Scientist: Which surface does this minibinder cover on the archaeal transcription elongation factor Spt4?

Target: MNMGKACRQCRYVLESGDKCPVCGSTAFTTFWRGYVIIIDPEKSDIAKKMGITSRGKYALRLSR

Starting binder: DNLSNLRLEIEGGNLIFKFIHKNAIVNPEIDPDDSEDEVAAAVRQFSILSGLPFSKKKLKKLTDKVLALLQQEEPTAAEAQEIRDFVLQ

In silico complex, binder last:
């Protein structure tokens, strides 16, 4: 089950709430594919490439 | 190379790349309904995130292999493994 909704601005995935805790956006989609989990953004080349500065789950592709 | 842990799996008809790379868990996912352009974009994203530099030729070949796999009635783990081996060449 694709649990959660992805922030349309920064792609952070959360299961509940109305405001992205990373960027403050209120725009979300449940239509996303693939994900990355950033364990330590300061040590992650992937977080750097994606512009991610906070630990968490992020969608790789938004389909809507 | 960090990608010795790369696995390709078929789940619900989707091809999922699973790997851990420098403090991140990465699971790109490609759907049988994705267009050729969408598959190519997903493969390019995988190249960028994994740090594997794909030539235009390798990108095209990998895209074609993924498309062929996902159009089969019952894609197999052995076929996914062949794509994994091609990725790591």
């Amino acid at each position: 089950m694709n649990m959660g909704k992805a922030c349309r601005q920064c792609r952070y995935v959360l299961e509940s709430g109305d405001k992205c805790p990373v960027c403050g956006s209120t725009a979300f989609t449940t239509f996303w594919r693939g994900y990355v989990i950033i364990i330590d953004p300061e040590k992650s080349d992937i977080a750097k490439k994606m512009g991610i500065t906070s630990r968490g789950k992020y969608a790789l592709r938004l389909s809507r | 190379d960090n990608l010795s842990n790369l696995r390709l799996e078929i789940e619900g008809g989707n091809l999922i790349f699973k790997f851990i790379h420098k403090n991140a868990i990465v699971n790109p996912e490609i759907d049988p309904d994705d267009s050729e352009d969408e598959v190519a974009a997903a493969v390019r994203q995988f190249s960028i995130l994994s740090g594997l530099p794909f030539s235009k030729k390798k990108l095209k070949k990998l895209t074609d292999k993924v498309l062929a796999l996902l159009q089969q009635e019952e894609p197999t783990a052995a076929e996914a493994q062949e794509i994994r081996d091609f990725v790591l060449q």

Colleague: It covers an exposed strand edge, a hydrophobic patch along a neighbouring helix, and loops bearing arginines. The structures, like every gain, loss or lack of change in binding, are computational estimates rather than measurements.

Scientist: What does V26R do in the binder's pairing strand, where Val26 rests against target Ile46?

Colleague: Computed binding goes down, and no reliable bound arrangement emerges. A long, charged side chain probably suits this hydrophobic spot poorly. Val26 stays.

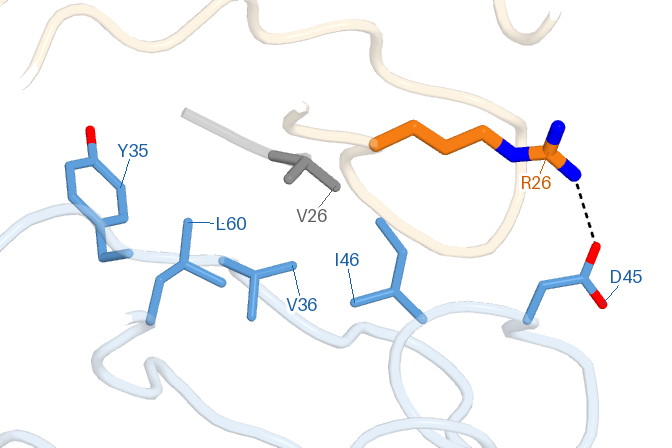
V26R is shown with the old side chain gray, the new one orange, and target Tyr35, Val36, Asp45, Ile46 and Leu60 blue. Throughout, dashed lines are the polar contacts of just the one model drawn; the discussion ignores those that don't recur across predictions.

Scientist: And D31H? The binder's loop residue Asp31 only grazes target Arg33 and Arg61.

Colleague: Computed binding goes up sharply, making this the best design so far. His31 lies against target Arg33 and hydrogen-bonds to it, while binder Asp33 and Asp34 gain salt bridges to that arginine. Binder Lys22 loses its backbone bond to target Ser44. Histidine may help position the arginine beside the acidic loop.

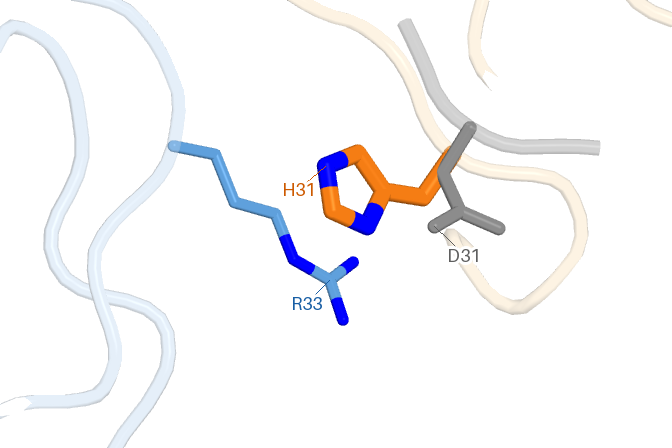
D31H is shown with target Arg33.

Scientist: What about K22Y, I25K and E29D together? Loop residue Lys22 brushes target Lys43 and Ser44, while strand residues Ile25 and Glu29 make backbone hydrogen bonds to target Ile37 and Arg61, respectively.

Colleague: They are predicted to impair binding greatly and are dropped. Those backbone bonds persist, Tyr22 makes little contact, and Lys25 and Asp29 lean on target Ile37 and Arg33. However, binder Asp33 loses its salt bridge, and binder Ala42 leaves target Arg61. These losses may matter, but no single change can be blamed.

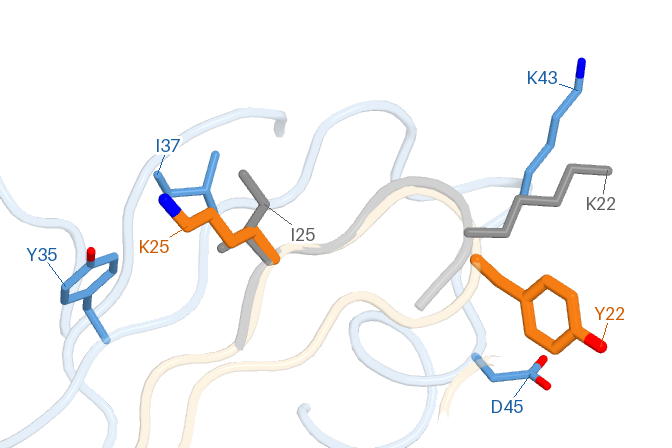
I25K and K22Y appear with target Tyr35, Ile37, Lys43 and Asp45.

Scientist: How does N23G fare? In its loop, Asn23 pairs backbones with target Ile39 and touches target Asp40.

Colleague: Computed binding holds about level, so Asn23 stays. Gly23 only skims target Ile37 and Ile39, suggesting that the asparagine's contacts are dispensable.

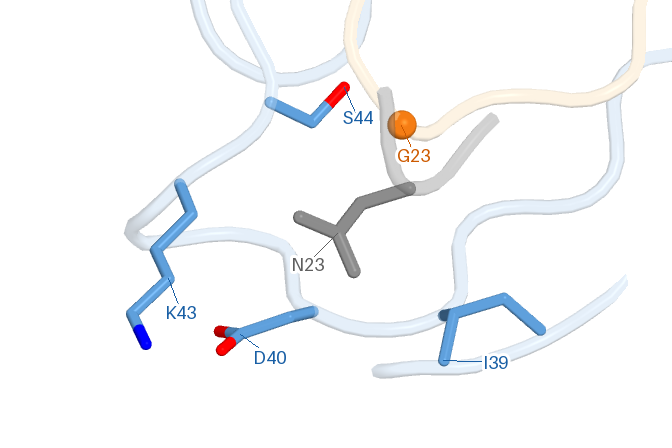
N23G appears with target Ile39, Asp40, Lys43 and Ser44.

Scientist: And K22N, replacing the lysine that brushes target Lys43 and Ser44?

Colleague: Predicted binding is much the same, and the change is not kept. Asn22 hydrogen-bonds to target Asp45, perhaps merely replacing a bond to water.

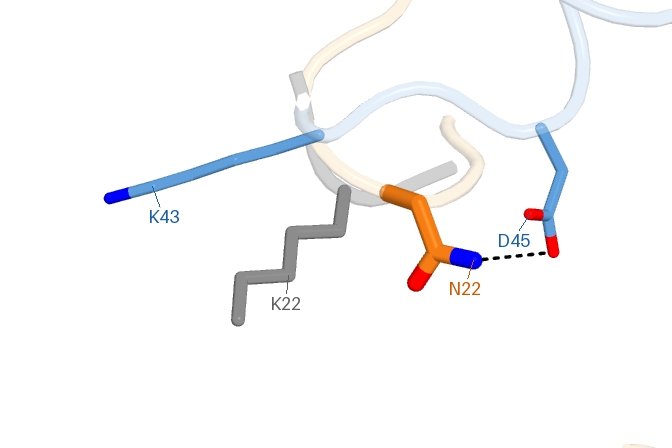
K22N is drawn with target Lys43 and Asp45.

Scientist: Suppose N23G comes with H31G. Asn23 contacts target Ile39 and Asp40, and His31 holds target Arg33.

Colleague: Computed binding goes down, so neither is adopted. Both glycines make only faint contact, though binder Glu29 now meets target Arg33. Since N23G alone is neutral, losing the histidine is the likelier cause.

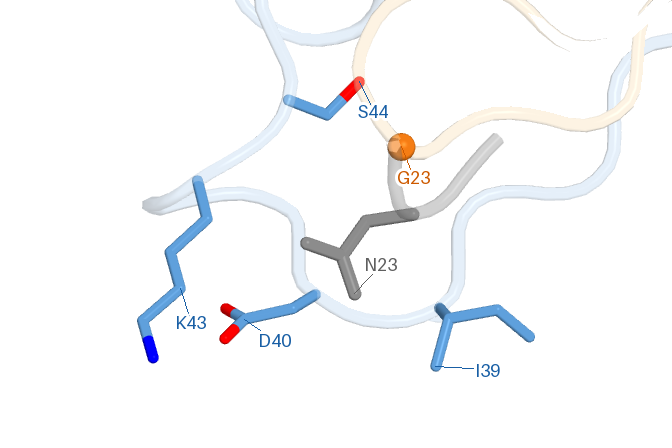
N23G from this pair is shown with target Ile39, Asp40, Lys43 and Ser44.

Scientist: What of D33E with E38T? Binder Asp33 forms a salt bridge with target Arg33, and Glu38, in the binder's helix, scarcely reaches target Arg61.

Colleague: This variant is predicted to impair binding severely and is set aside. Glu33 keeps the bridge and Thr38 contacts target Arg61, but binder Asp34 loses its bridge to target Arg33, and binder Ala42 loses touch with target Arg61. Either change might disturb the fit around the arginines.

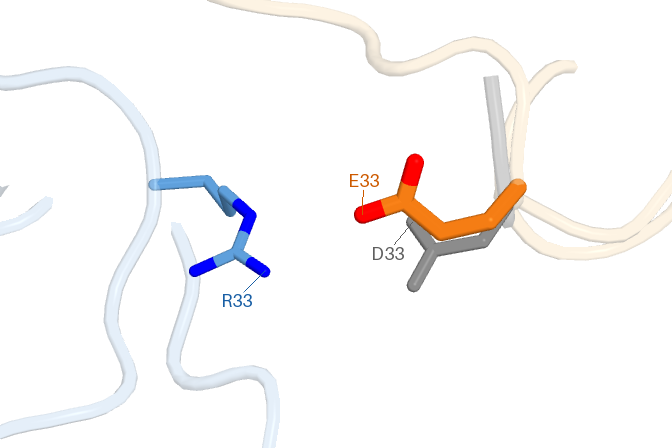
D33E is drawn with target Arg33.

Scientist: And L3I, in a binder loop with no lasting target contact?

Colleague: Computed binding hardly moves, and Leu3 stays. Ile3 has no steady contact either, which probably explains it.

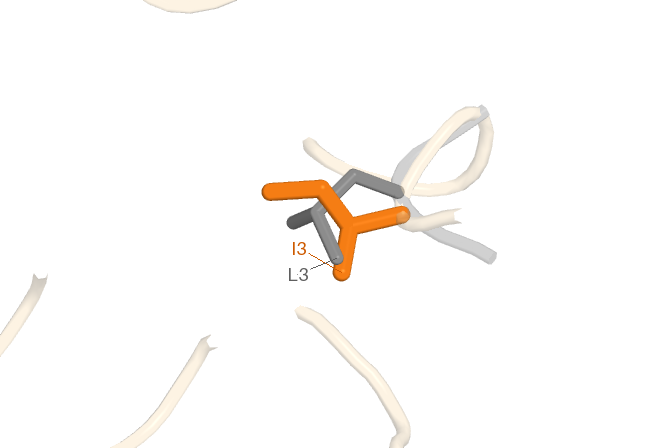
L3I is shown with no target residue near enough to draw.

Scientist: What happens with H21D, P28I and L52I? Strand residues His21 and Pro28 rest on target Ile46 and Leu60, respectively, while loop residue Leu52 has no steady target partner.

Colleague: Together they are predicted to improve binding, giving a new best design so far. Ile28 still meets target Leu60, Asp21 only grazes target Ile46, and Ile52 stays off the interface. Binder Ala42 and Leu49 lose contact with target Arg61 and Ile46. The contacts don't explain the gain, though isoleucine may suit a strand better than proline.

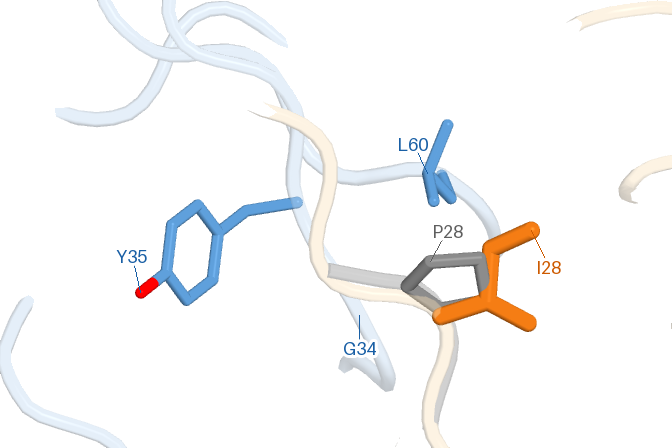
P28I appears with target Gly34, Tyr35 and Leu60.

Scientist: How about D34E and I48D? Loop residue Asp34 bridges target Arg33 and Arg61, and helix residue Ile48 makes a backbone hydrogen bond to target Lys49.

Colleague: There is little difference in computed binding, so neither is kept. Glu34 retains the bridges and lies against target Arg33, and Asp48 preserves the backbone bond. Binder His31 loses its hydrogen bond to target Arg33, so that bond may be replaceable.

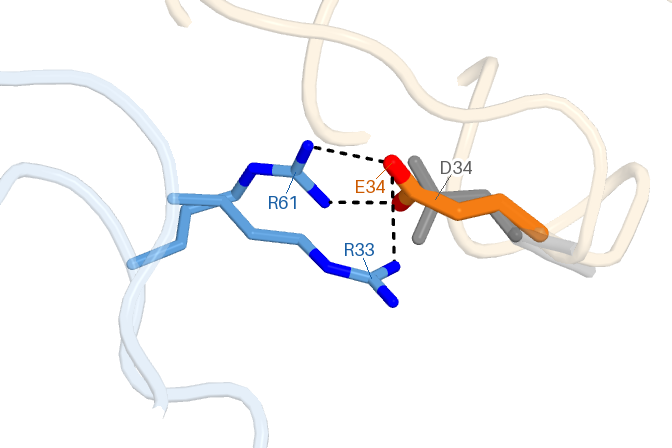
D34E is shown with target Arg33 and Arg61.

Scientist: And N23L? Asn23 now pairs with target Ile39, bonds to the backbone of target Lys43, and touches that lysine and target Ser44.

Colleague: Predicted binding is essentially unchanged, and Asn23 remains. Leu23 keeps everything except the hydrogen bond to the lysine, which presumably contributes little.

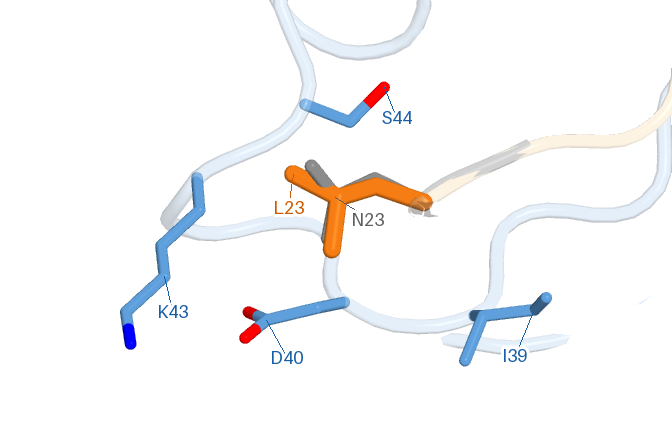
N23L appears with target Ile39, Asp40, Lys43 and Ser44.

Scientist: What if that same asparagine changes through N23G, alongside R44E? Arg44, in the binder's helix, has no steady target contact.

Colleague: Computed binding goes up, and both join the best design so far. Gly23 pairs backbones with target Ile39 and Asp40, binder Asp21 hydrogen-bonds to target Ser44, and binder Phe19 reaches target Ile46. Glu44 has no steady contact. Glycine may let the loop settle, and glutamate may complement the target's positive charge, but neither is isolated in this design.

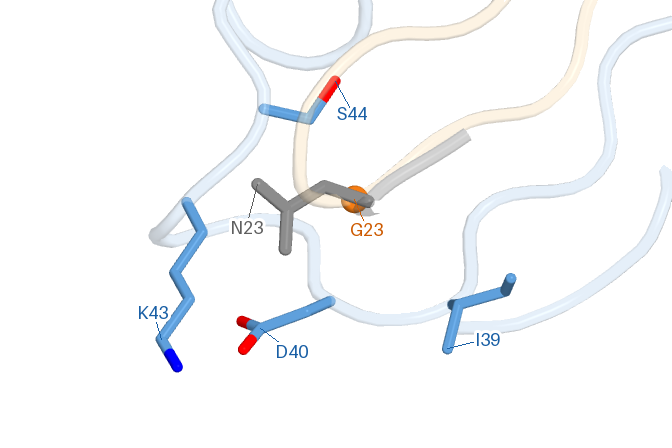
N23G from this variant is drawn with target Ile39, Asp40, Lys43 and Ser44.

Scientist: What does I30V do, where the strand's Ile30 just brushes target Arg61?

Colleague: It leaves computed binding about where it is, so Ile30 stays. Val30 is equally peripheral, suggesting the extra carbon matters little.

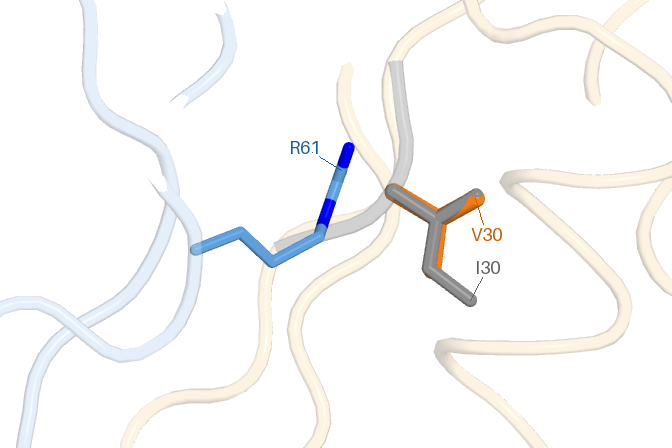
I30V is shown with target Arg61.

Scientist: And D21H with D33Q? Asp21 hydrogen-bonds to target Ser44 and the backbone of target Asp45 and Ile46, while binder Asp33 bridges target Arg33.

Colleague: Computed binding goes down steeply, so both aspartates stay. His21 touches target Ile46 without those bonds, and Gln33 has no steady partner. Binder Phe19, Gly23 and Ile25 lose contacts too, although binder Lys22 gains a salt bridge to target Asp45. Losing either carboxylate, or both, could be responsible.

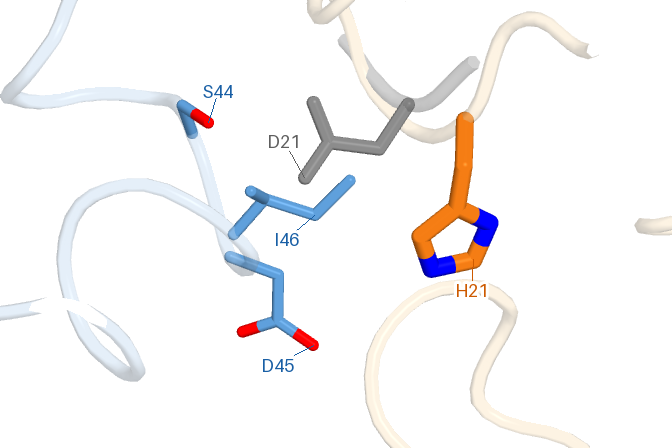
D21H appears with target Ser44, Asp45 and Ile46.

Scientist: What about E29D, H31Q and L49D? Glu29 contacts target Gly34 and Arg61, His31 holds target Arg33, and the helix's Leu49 sits against target Met50.

Colleague: The combination is predicted to impair binding heavily and is discarded. Gln31 preserves the histidine's contacts, but Asp29 and Asp49 hardly reach the target. Binder Phe19 and Ala24 leave target Ile46, and binder Val26 leaves target Val36. Charge in the hydrophobic patch is a plausible cause, though E29D also occurs in another strongly impaired variant.

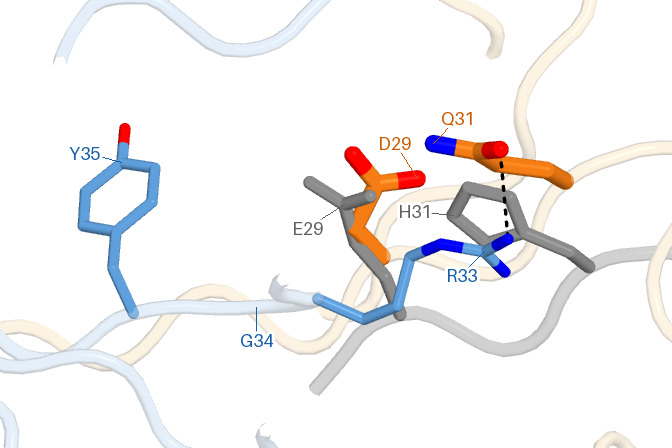
E29D and H31Q are drawn with target Arg33, Gly34 and Tyr35.

Scientist: And Q45E? The helix's Gln45 lies against target Leu60 and hydrogen-bonds to its backbone.

Colleague: No real shift in binding is predicted, and Gln45 stays. Glu45 only skims that leucine, so the bond appears dispensable.

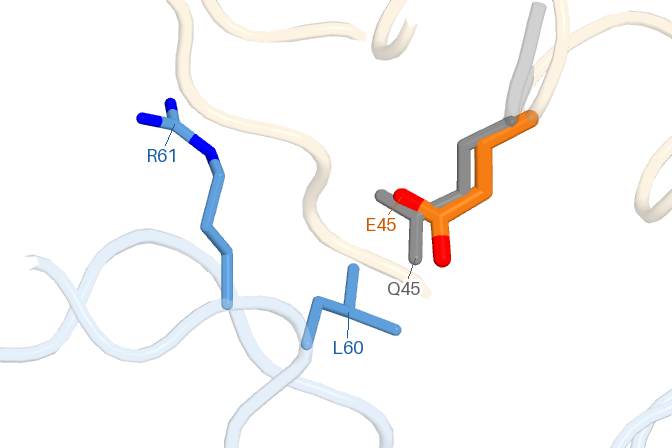
Q45E is shown with target Leu60 and Arg61.

Scientist: Which design is best overall?

Colleague: The one carrying H21D, N23G, P28I, D31H, R44E and L52I, whose computed binding is far above the starting binder's.

Final binder: DNLSNLRLEIEGGNLIFKFIDKGAIVNIEIHPDDSEDEVAAAVEQFSILSGIPFSKKKLKKLTDKVLALLQQEEPTAAEAQEIRDFVLQ

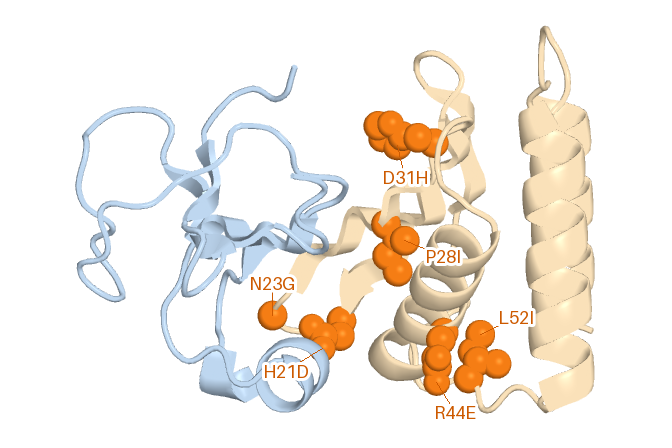
The final complex shows the target in pale blue and the binder in pale orange, with side chains that differ from the start as orange spheres.

Scientist: So what does this target want from a binder?

Colleague: The predictions favor a strand that pairs through binder Ile25 and Asn27 with target Ile37 and Tyr35. Beside it they favor nonpolar side chains: binder Phe19, Ala24 and Val26 around target Ile46, binder Ile28 on target Leu60, and binder Leu49 on target Met50. At one end, binder His31, Asp33 and Asp34 gather around target Arg33. At the other, binder Asp21 offers a short hydrogen-bond acceptor to the start of the target's helix, with Gly23 pairing nearby, though both bring predicted gains only in combined changes.

They disfavor arginine at binder position 26 and probably glycine at 31. Less certainly, they warn against charge at binder position 49, shortening its Glu29, or replacing its Asp21 or Asp33.